# A minibinder against an archaeal tRNA pseudouridine synthase D

The binder covers a mostly helical patch on a probable tRNA pseudouridine synthase D from Euryarchaeota, where nonpolar side chains and exposed backbone lie beside a group of basic residues. The target sequence may represent just one domain of the protein.

Target sequence: MEIKKYPEDFQVEEVLEVKDGKYLIFKVKKINRDTLDVIHDIARKTGIPFGKFGYAGLKDRHAVTIQNFSVDRIYEETIKGLELKDVELSDFSKGQKIDIGDLVGNKFNILVRDIPENSRDTILSNIQKIEENSGFPNLFGEQRFGGNEEVGRLILKGEFKEAIEKLLLKDNLSEELTNLIKEKKYAEALELYPNLRNEKKILEYLSKSSDYAKAFIVLPPSVSSLFVHAYQSKIVNEAVLERIKEVPLDEPEMGDLVSMEKQGNYYRTQVTKSNLGRVKDGIKKGDINVIAPLIGYSSLIPKSLLGKISVELLEKDEITKESFRVKEAPFLASNGAYRNILGRYKDLSFSIEEDGARFKFFLYKGEYATVFLEYLTSSLS

Starting binder, 64 residues: MDKKIKKEFQKKLESIENMSEEELDKLHDEMVEFYLKNNPKDEEMIELMEKYHKIYEKYMEKRQ

Computed backbone of the complex, before any changes:
């Protein structure tokens, strides 16, 4: 089975509620383009500073995407006159400035290629199972990992030399280069190292300093924050998958933490005997969510199976909440976060086409289409 | 003399919310280049880069 063979196989439309305001709001349809590259092109061609554009998030490059942008209304005529390669501007209106996270969610239209014959009944059975659980396990997608979680684990254990080596020792490095790094000959290694900007900065730092923990400072935060977060994401995924073996995904357990949103505010509370019925009703209505901690130094750990599993996974690695302060490199610290364990969707339909199965659905912000597709296509190939 | 350059970095940090990812990456690169060129154990420079990381992470929490 294959997704994203062509950009047209993965179509995403951002859903955003435009609130009253004086900014120009417009949609950008793009193909094979990064969101930031499109903004850069607009800025360059118009003279509008890059930072004046508002957007709710980034959309996949290898896809067809539609998303919302904002800019000061004084630029309206300039924006409407633009012609850009592989980009279409449309749906001009007025609204509030768009900030990161302002989307409600995304509409997807995805073709999954190379499915077995007679897949219809399996897909229908998978949909029935998803409906019985009121959704799907809200796991982090595989793109989150790729070795970043192991670097994160090593950072949290205080094994910074090993963390740096995991980062530097890429697949397909020459034996000579590998040996230079292992022998701490970093200046020599730098001269042979591939054109990987971040790794070369680390090698340059290490040629002048033996502080492996501080070496991470040369990485931009957009990169260095990924390691601990990937480890936390791995723990969440494993804990949720273990929990669903014992407790239905959409059922709260005594001691679980739940969240609810009211008028833009998030509230967290523990499931107790006195609120269990209200929590169950809220989960079914979509108003309340069981949450898993991305355990950091400030996390509330649920007094339920989910919390027990999460702590056991950390203990297996000899990691505690205090480990997330990352004493030797506090700029890598993580205070923690929370994630809904139940992934929710709307407007699901599918059709069998000549080249595969086409799925259409809506997912809320923060949910992964690739994860949902894994459950929709379970037991195929 | 070095303090003049460090003050310019700190001034740019005050306007980080108006910067693009590209501008943020460029600012980070400039600070790292200055740090590596002068003294990799310069505590003032380390503090500036740590401040940058904290501000960046706080700002990016809104971006998911």

The structures are models, and every effect on binding described here comes from computation rather than experiment.

The binder meets the target mainly through its second and third helices. Helix 2 runs along target Arg197, Lys201, Glu204, Tyr205 and Val218, and its His28 hydrogen-bonds to the backbone of target Ile217 and Leu219. Helix 3 lies across target Ile217, Pro221 and Phe331. Each candidate carries substitutions in the binder and is compared with the running best, initially the starting design.

## Y56M/R63I

Adding Y56M/R63I to the binder should make binding weaker. Both positions are in helix 3. Binder Tyr56 rests against target Pro221 and Ser222, whereas methionine keeps only the proline. Binder Arg63 lies along target Ile100, which the shorter isoleucine hardly reaches, and the binder shifts on the target. Either lost contact could matter, and the pair is not kept.

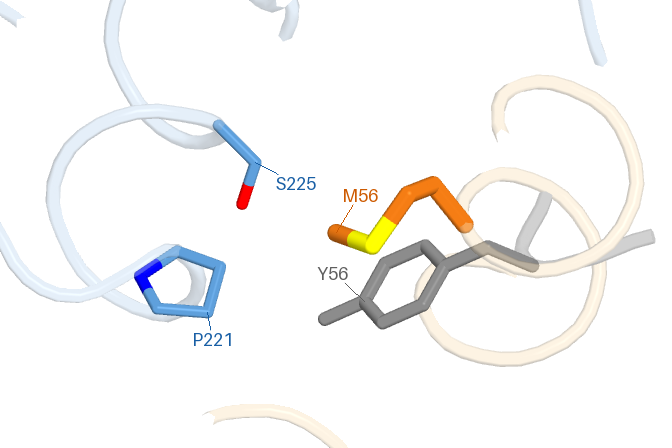
Y56M near target Pro221 and Ser225, with the old binder laid onto the new pose; in close-ups the old side chain is gray, the new one orange and target residues blue. These views use one predicted model apiece and draw its polar contacts as dashes; a bond that most other predictions lack is treated as absent in the text.

## N18T/V32F

What the N18T/V32F variant is predicted to do to binding, relative to the running best, is reduce it sharply. Binder Asn18, in helix 1, has no steady contact with the target, while Val32, in helix 2, sits against target Val218. The variant cannot be placed on the target with confidence. A phenyl ring may be too bulky for the valine's space, though N18T could also contribute. Both are dropped.

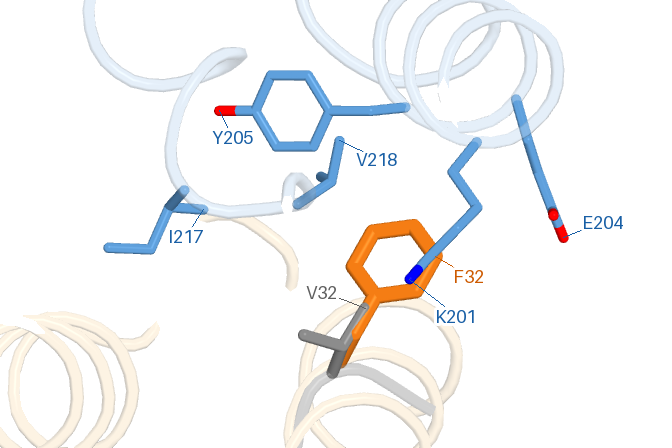
V32F with target Lys201, Glu204, Tyr205, Ile217 and Val218.

## M49L/Q64R

Should M49L/Q64R be adopted, the target is expected to be held about equally tightly. In helix 3, leucine takes over methionine's contact with target Ile217, one medium-sized hydrophobic side chain standing in for another. At the binder's C-terminus, Gln64 only grazes target Lys365, and arginine finds no lasting partner. The running best is unchanged.

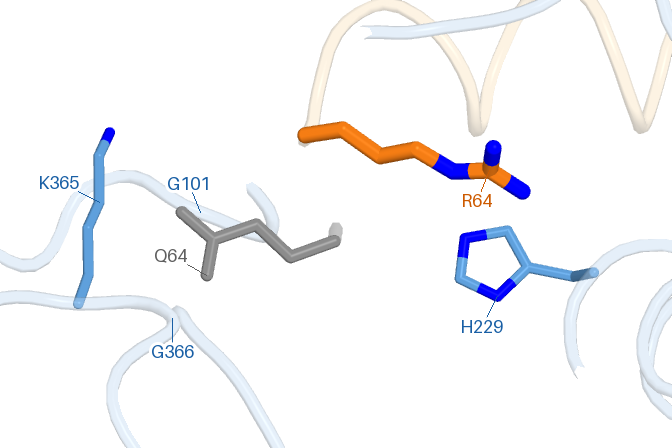
Q64R with target Gly101, His229, Lys365 and Gly366.

## D29G/L36Q

The D29G/L36Q variant has predicted binding far weaker than that of the running best. In helix 2, binder Asp29 forms salt bridges with target Arg197 and Lys201. Binder Leu36 lies against target Glu204 and Tyr205 and makes a backbone hydrogen bond with Lys208. The variant has no reliable bound arrangement. Glycine removes the charge and tends to destabilize helices, while glutamine puts a polar group into a packing position. Their effects cannot be separated, and neither is kept.

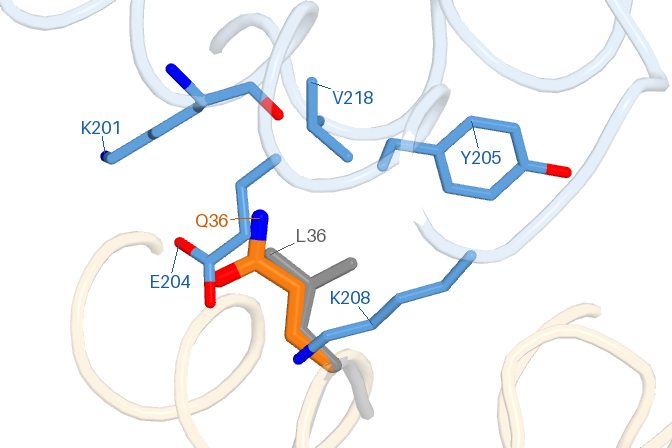
L36Q with target Lys201, Glu204, Tyr205, Lys208 and Val218, the variant laid onto the earlier design's pose.

## Y56G

What Y56G does to modelled binding is leave it much as it is. Without the ring, binder position 56 loses target Ser222 and only brushes Pro221, while binder His53 gains a hydrogen bond to target Ser224. The tyrosine thus seems dispensable, or its loss is compensated. This suggests that Y56M/R63I suffers from R63I or from methionine itself, more than from the missing ring. Tyr56 stays.

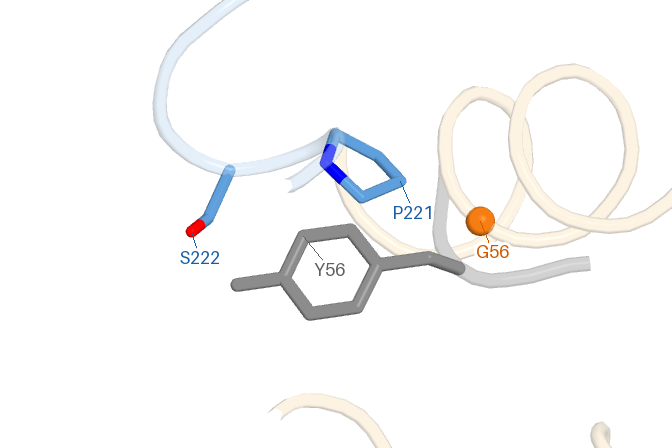
Y56G with target Pro221 and Ser222.

## D29S/L36F

Adding D29S/L36F to the binder should make binding much weaker. Serine cannot replace the salt bridges from binder Asp29 to target Arg197 and Lys201. Phenylalanine keeps position 36 hydrophobic but brings a larger, rigid group toward target Glu204 and Tyr205. Again no convincing complex emerges. If position 36 is responsible, shape probably matters there as well as hydrophobicity. The pair is set aside.

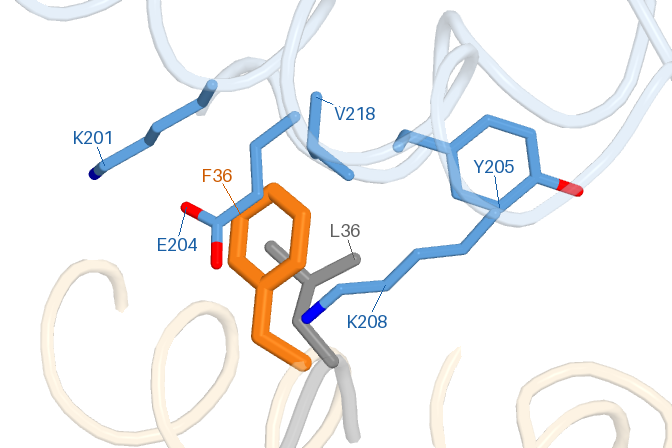
L36F with target Lys201, Glu204, Tyr205, Lys208 and Val218, the variant laid onto the earlier design's pose.

## N18F/V32P

Relative to the running best, N18F/V32P is predicted to reduce binding. The variant's position on the target is uncertain. Proline lacks the backbone NH that a helix needs, so it may distort helix 2 just where binder Val32 meets target Val218. Both Val32 variants also alter Asn18, so the valine is the likelier cause only because it touches the target. Neither substitution is retained.

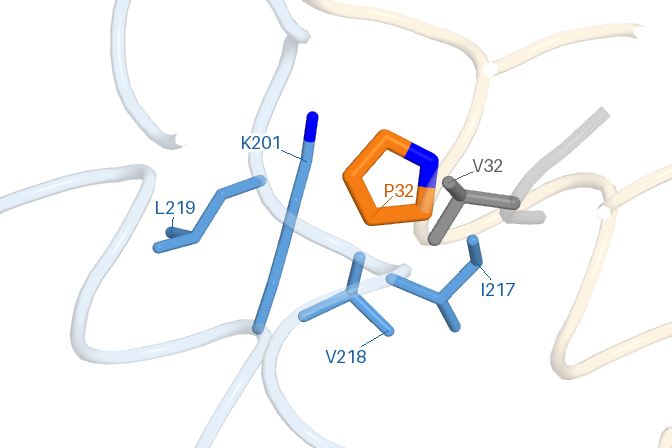
V32P with target Lys201, Ile217, Val218 and Leu219, the variant laid onto the earlier design's pose.

## D29Y/M49L

Should D29Y/M49L be adopted, the model has the target held about as tightly as before. Binder Tyr29 gives up the salt bridges, instead lying along target Arg197 and hydrogen-bonding to Asn198. Binder Leu49 again meets target Ile217, and the contact with target Phe50 passes from binder Ser20 to Glu22.

A negative charge at position 29 therefore appears optional when other contacts replace it. That casts more suspicion on the earlier Leu36 substitutions, although glycine and serine could not make tyrosine's contacts either. The running best stays.

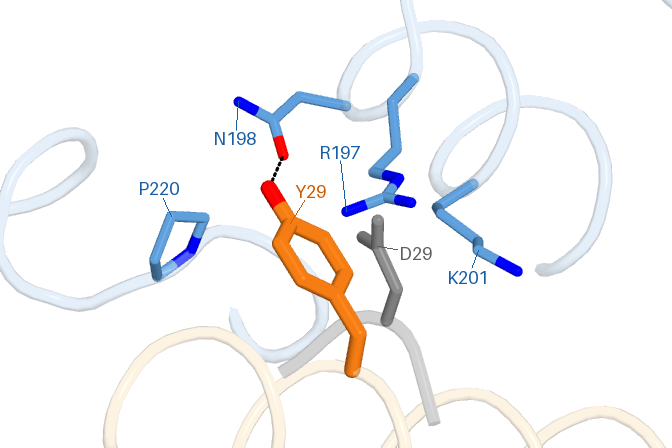
D29Y with target Arg197, Asn198, Lys201 and Pro220.

## E21R/E50K

For the E21R/E50K variant, computed binding is on par with that of the running best. Binder Glu21, in helix 2, touches the target's own Leu36, whereas arginine only skims target Ser222. Binder Glu50, in helix 3, leans on target Phe331, and lysine keeps just a faint contact with it and Ile217.

Elsewhere, binder Glu22 meets target Phe50, Val32 reaches target Lys201, and Glu43 forms a salt bridge with target Lys214. These gains may offset the losses. The charge reversals are not carried forward.

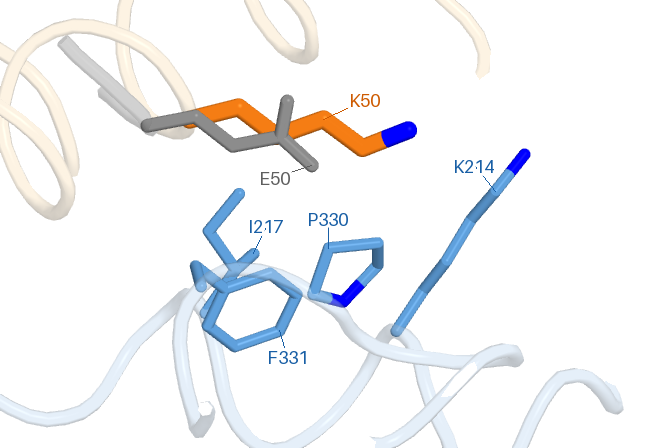
E50K with target Lys214, Ile217, Pro330 and Phe331.

## S20A/Y35K

What S20A/Y35K is expected to do to binding is weaken it. Binder Ser20, in the loop before helix 2, touches target Phe50, and Tyr35, within that helix, lies against target Tyr205. No dependable pose is found for the variant. Lysine may be a poor partner for the aromatic ring, especially on a surface already rich in lysines, but S20A cannot be ruled out. Both are discarded.

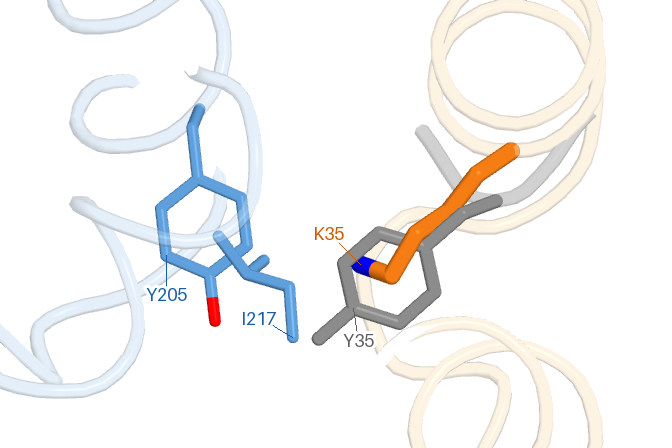
Y35K with target Tyr205 and Ile217.

## E50D/K62L

Adding E50D/K62L to the binder should weaken binding. The shorter aspartate at binder position 50 loses most of the contact with target Phe331. Near the end of helix 3, binder Lys62 only grazes target Ile100 and Gly101, whereas leucine settles against Leu58 and Ile100, with a hydrogen bond between its backbone and that of Leu58.

The pose moves, however, and binder Ser20 and Arg63 lose target Phe50 and Ile100, respectively. The new local contacts may come at the expense of the overall fit. The pair is not adopted.

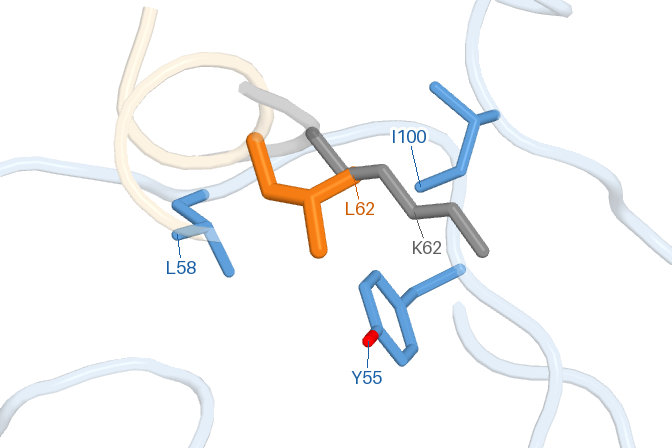
K62L with target Tyr55, Leu58 and Ile100, the old binder laid onto the new pose.

## H53Y/E57F

What the H53Y/E57F variant does to predicted binding is improve it. Binder His53, in helix 3, contacts target Ile217, Pro221 and Phe331 and hydrogen-bonds to the backbone of Leu219. Tyrosine keeps all of this, adds a hydrogen bond to the backbone of target Phe216, and both touches and hydrogen-bonds to Ser224.

One turn along, binder Glu57 scarcely reaches target Ala333, whereas phenylalanine rests on Pro221 and Ser225. Aromatic faces generally pair well with proline rings, which may explain part of the gain. Neither substitution is tested alone, and both enter the new running best.

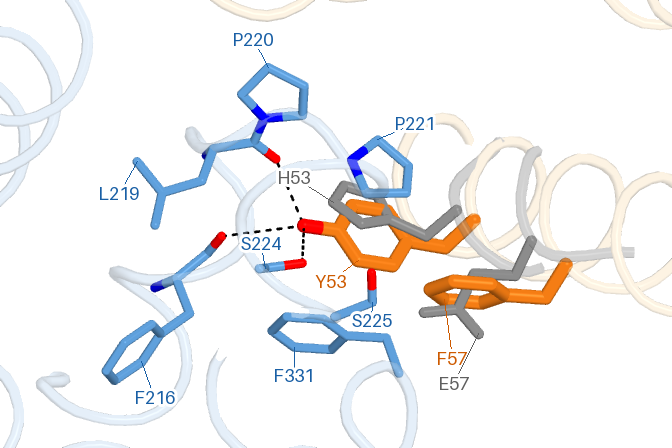
H53Y/E57F with target Phe216, Leu219, Pro220, Pro221, Ser224, Ser225 and Phe331.

## E33D

Should E33D be adopted, the target is predicted to be held just as tightly. Binder Glu33, in helix 2, has no consistent target partner, and aspartate comes only marginally into contact with target Lys201. Keeping the charge while shortening the side chain seems to matter little here. Glu33 remains.

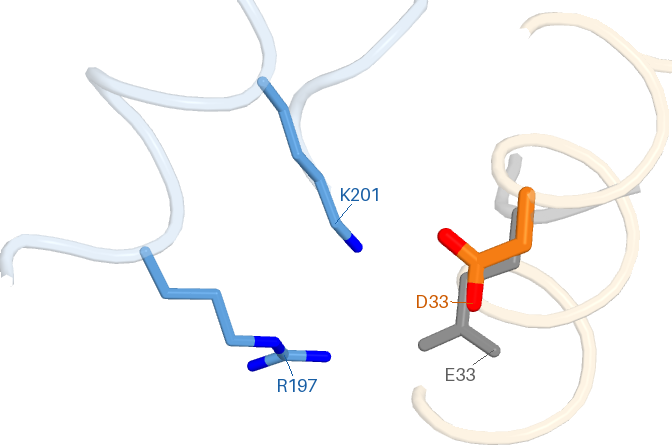
E33D with target Arg197 and Lys201.

## Y35L

The modelled binding of the Y35L variant is stronger than that of the running best. Leucine preserves the contact with target Tyr205. In the loop after helix 2, binder Pro40 now also meets Tyr205, and Lys41 reaches target Ser209. A more compact hydrophobic side chain plausibly lets this loop settle closer. With S20A/Y35K in mind, position 35 seems to need nonpolar packing but no aromatic ring. Y35L joins the running best.

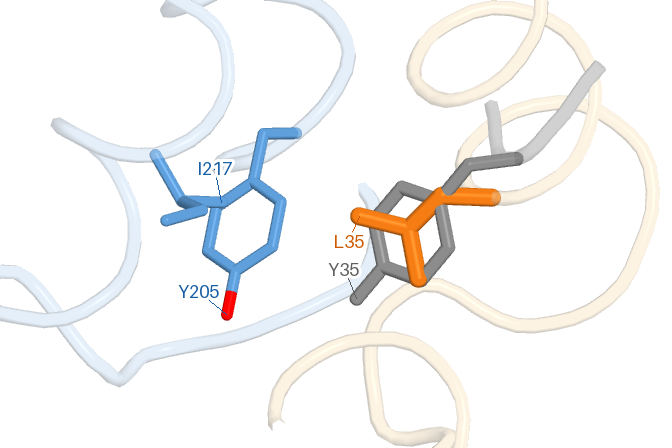
Y35L with target Tyr205 and Ile217.

## Y52R

What Y52R does to binding, in the model, is weaken it. Arginine still touches target Pro221, as binder Tyr52 does from helix 3, and binder Tyr59 gains a contact with target Ile100. However, binder Leu35 loses target Tyr205, and Phe57 loses Pro221. The tyrosine may help seat both helices in a way that a flexible, charged side chain cannot. Tyr52 is kept.

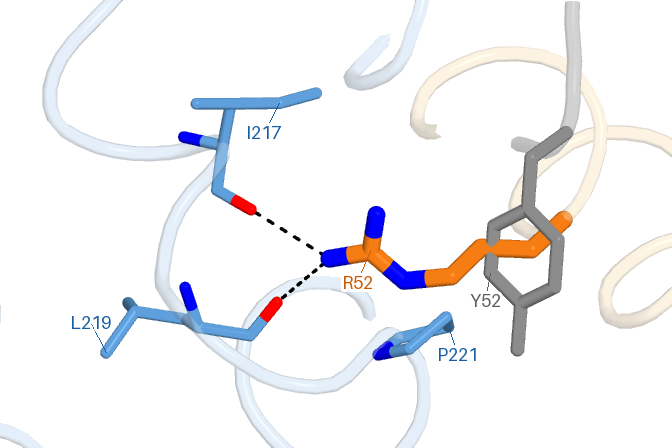
Y52R with target Ile217, Leu219 and Pro221.

## K26Q/P40A

Adding K26Q/P40A to the binder should make binding tighter. Neither lysine nor glutamine at position 26, in helix 2, touches the target steadily. Alanine at loop position 40 keeps proline's contacts with target Tyr205 and Lys208, so the contacts do not explain the gain. A less constrained loop, or less positive charge near a basic surface, might contribute. Both substitutions are carried forward.

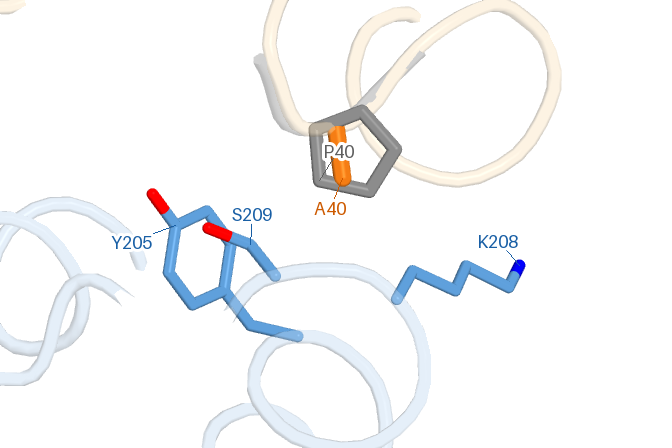
P40A with target Tyr205, Lys208 and Ser209.

## The design with K26Q/Y35L/P40A/H53Y/E57F

The best design overall combines these five substitutions. Its interface is modelled with confidence, and its predicted binding is far stronger than that of the starting design.

Final sequence: MDKKIKKEFQKKLESIENMSEEELDQLHDEMVEFLLKNNAKDEEMIELMEKYYKIYFKYMEKRQ

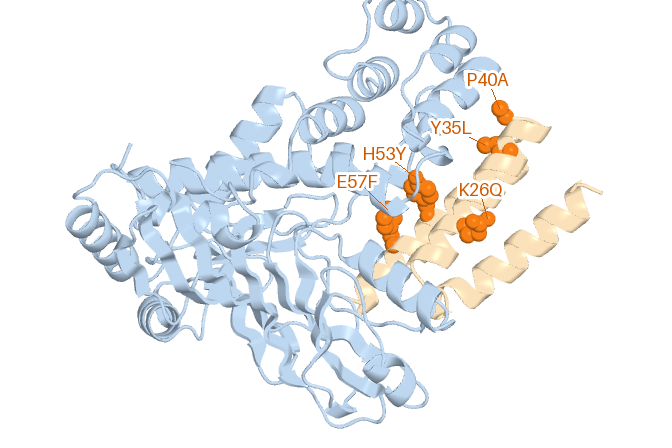
The whole final complex, with the target pale blue, the binder pale orange and the side chains that differ from the start as orange spheres.

## What the target wants from a binder

The predictions favor aromatic side chains on helix 3 around target Pro221. Binder Tyr53 combines ring packing with hydrogen bonds to target Ser224 and the backbone of Phe216 and Leu219, while Phe57 and Tyr52 also cover the proline. Binder Tyr56 is more expendable, and either methionine or leucine at position 49 suits target Ile217.

On helix 2, they favor modest aliphatic side chains: Val32 against target Val218, and Leu35 and Leu36 against target Tyr205. Binder His28 bonds to exposed target backbone, though no candidate tests it. Position 29 can meet target Arg197 with either aspartate or tyrosine. Gln26 with Ala40 is preferred as a pair.

The clearest thing to avoid is arginine at binder position 52. Paired substitutions also argue, less directly, against phenylalanine or proline at 32, glutamine or phenylalanine at 36, lysine at 35, and changes near the end of helix 3 that accompany a shifted pose and a loss of Arg63's contact with target Ile100.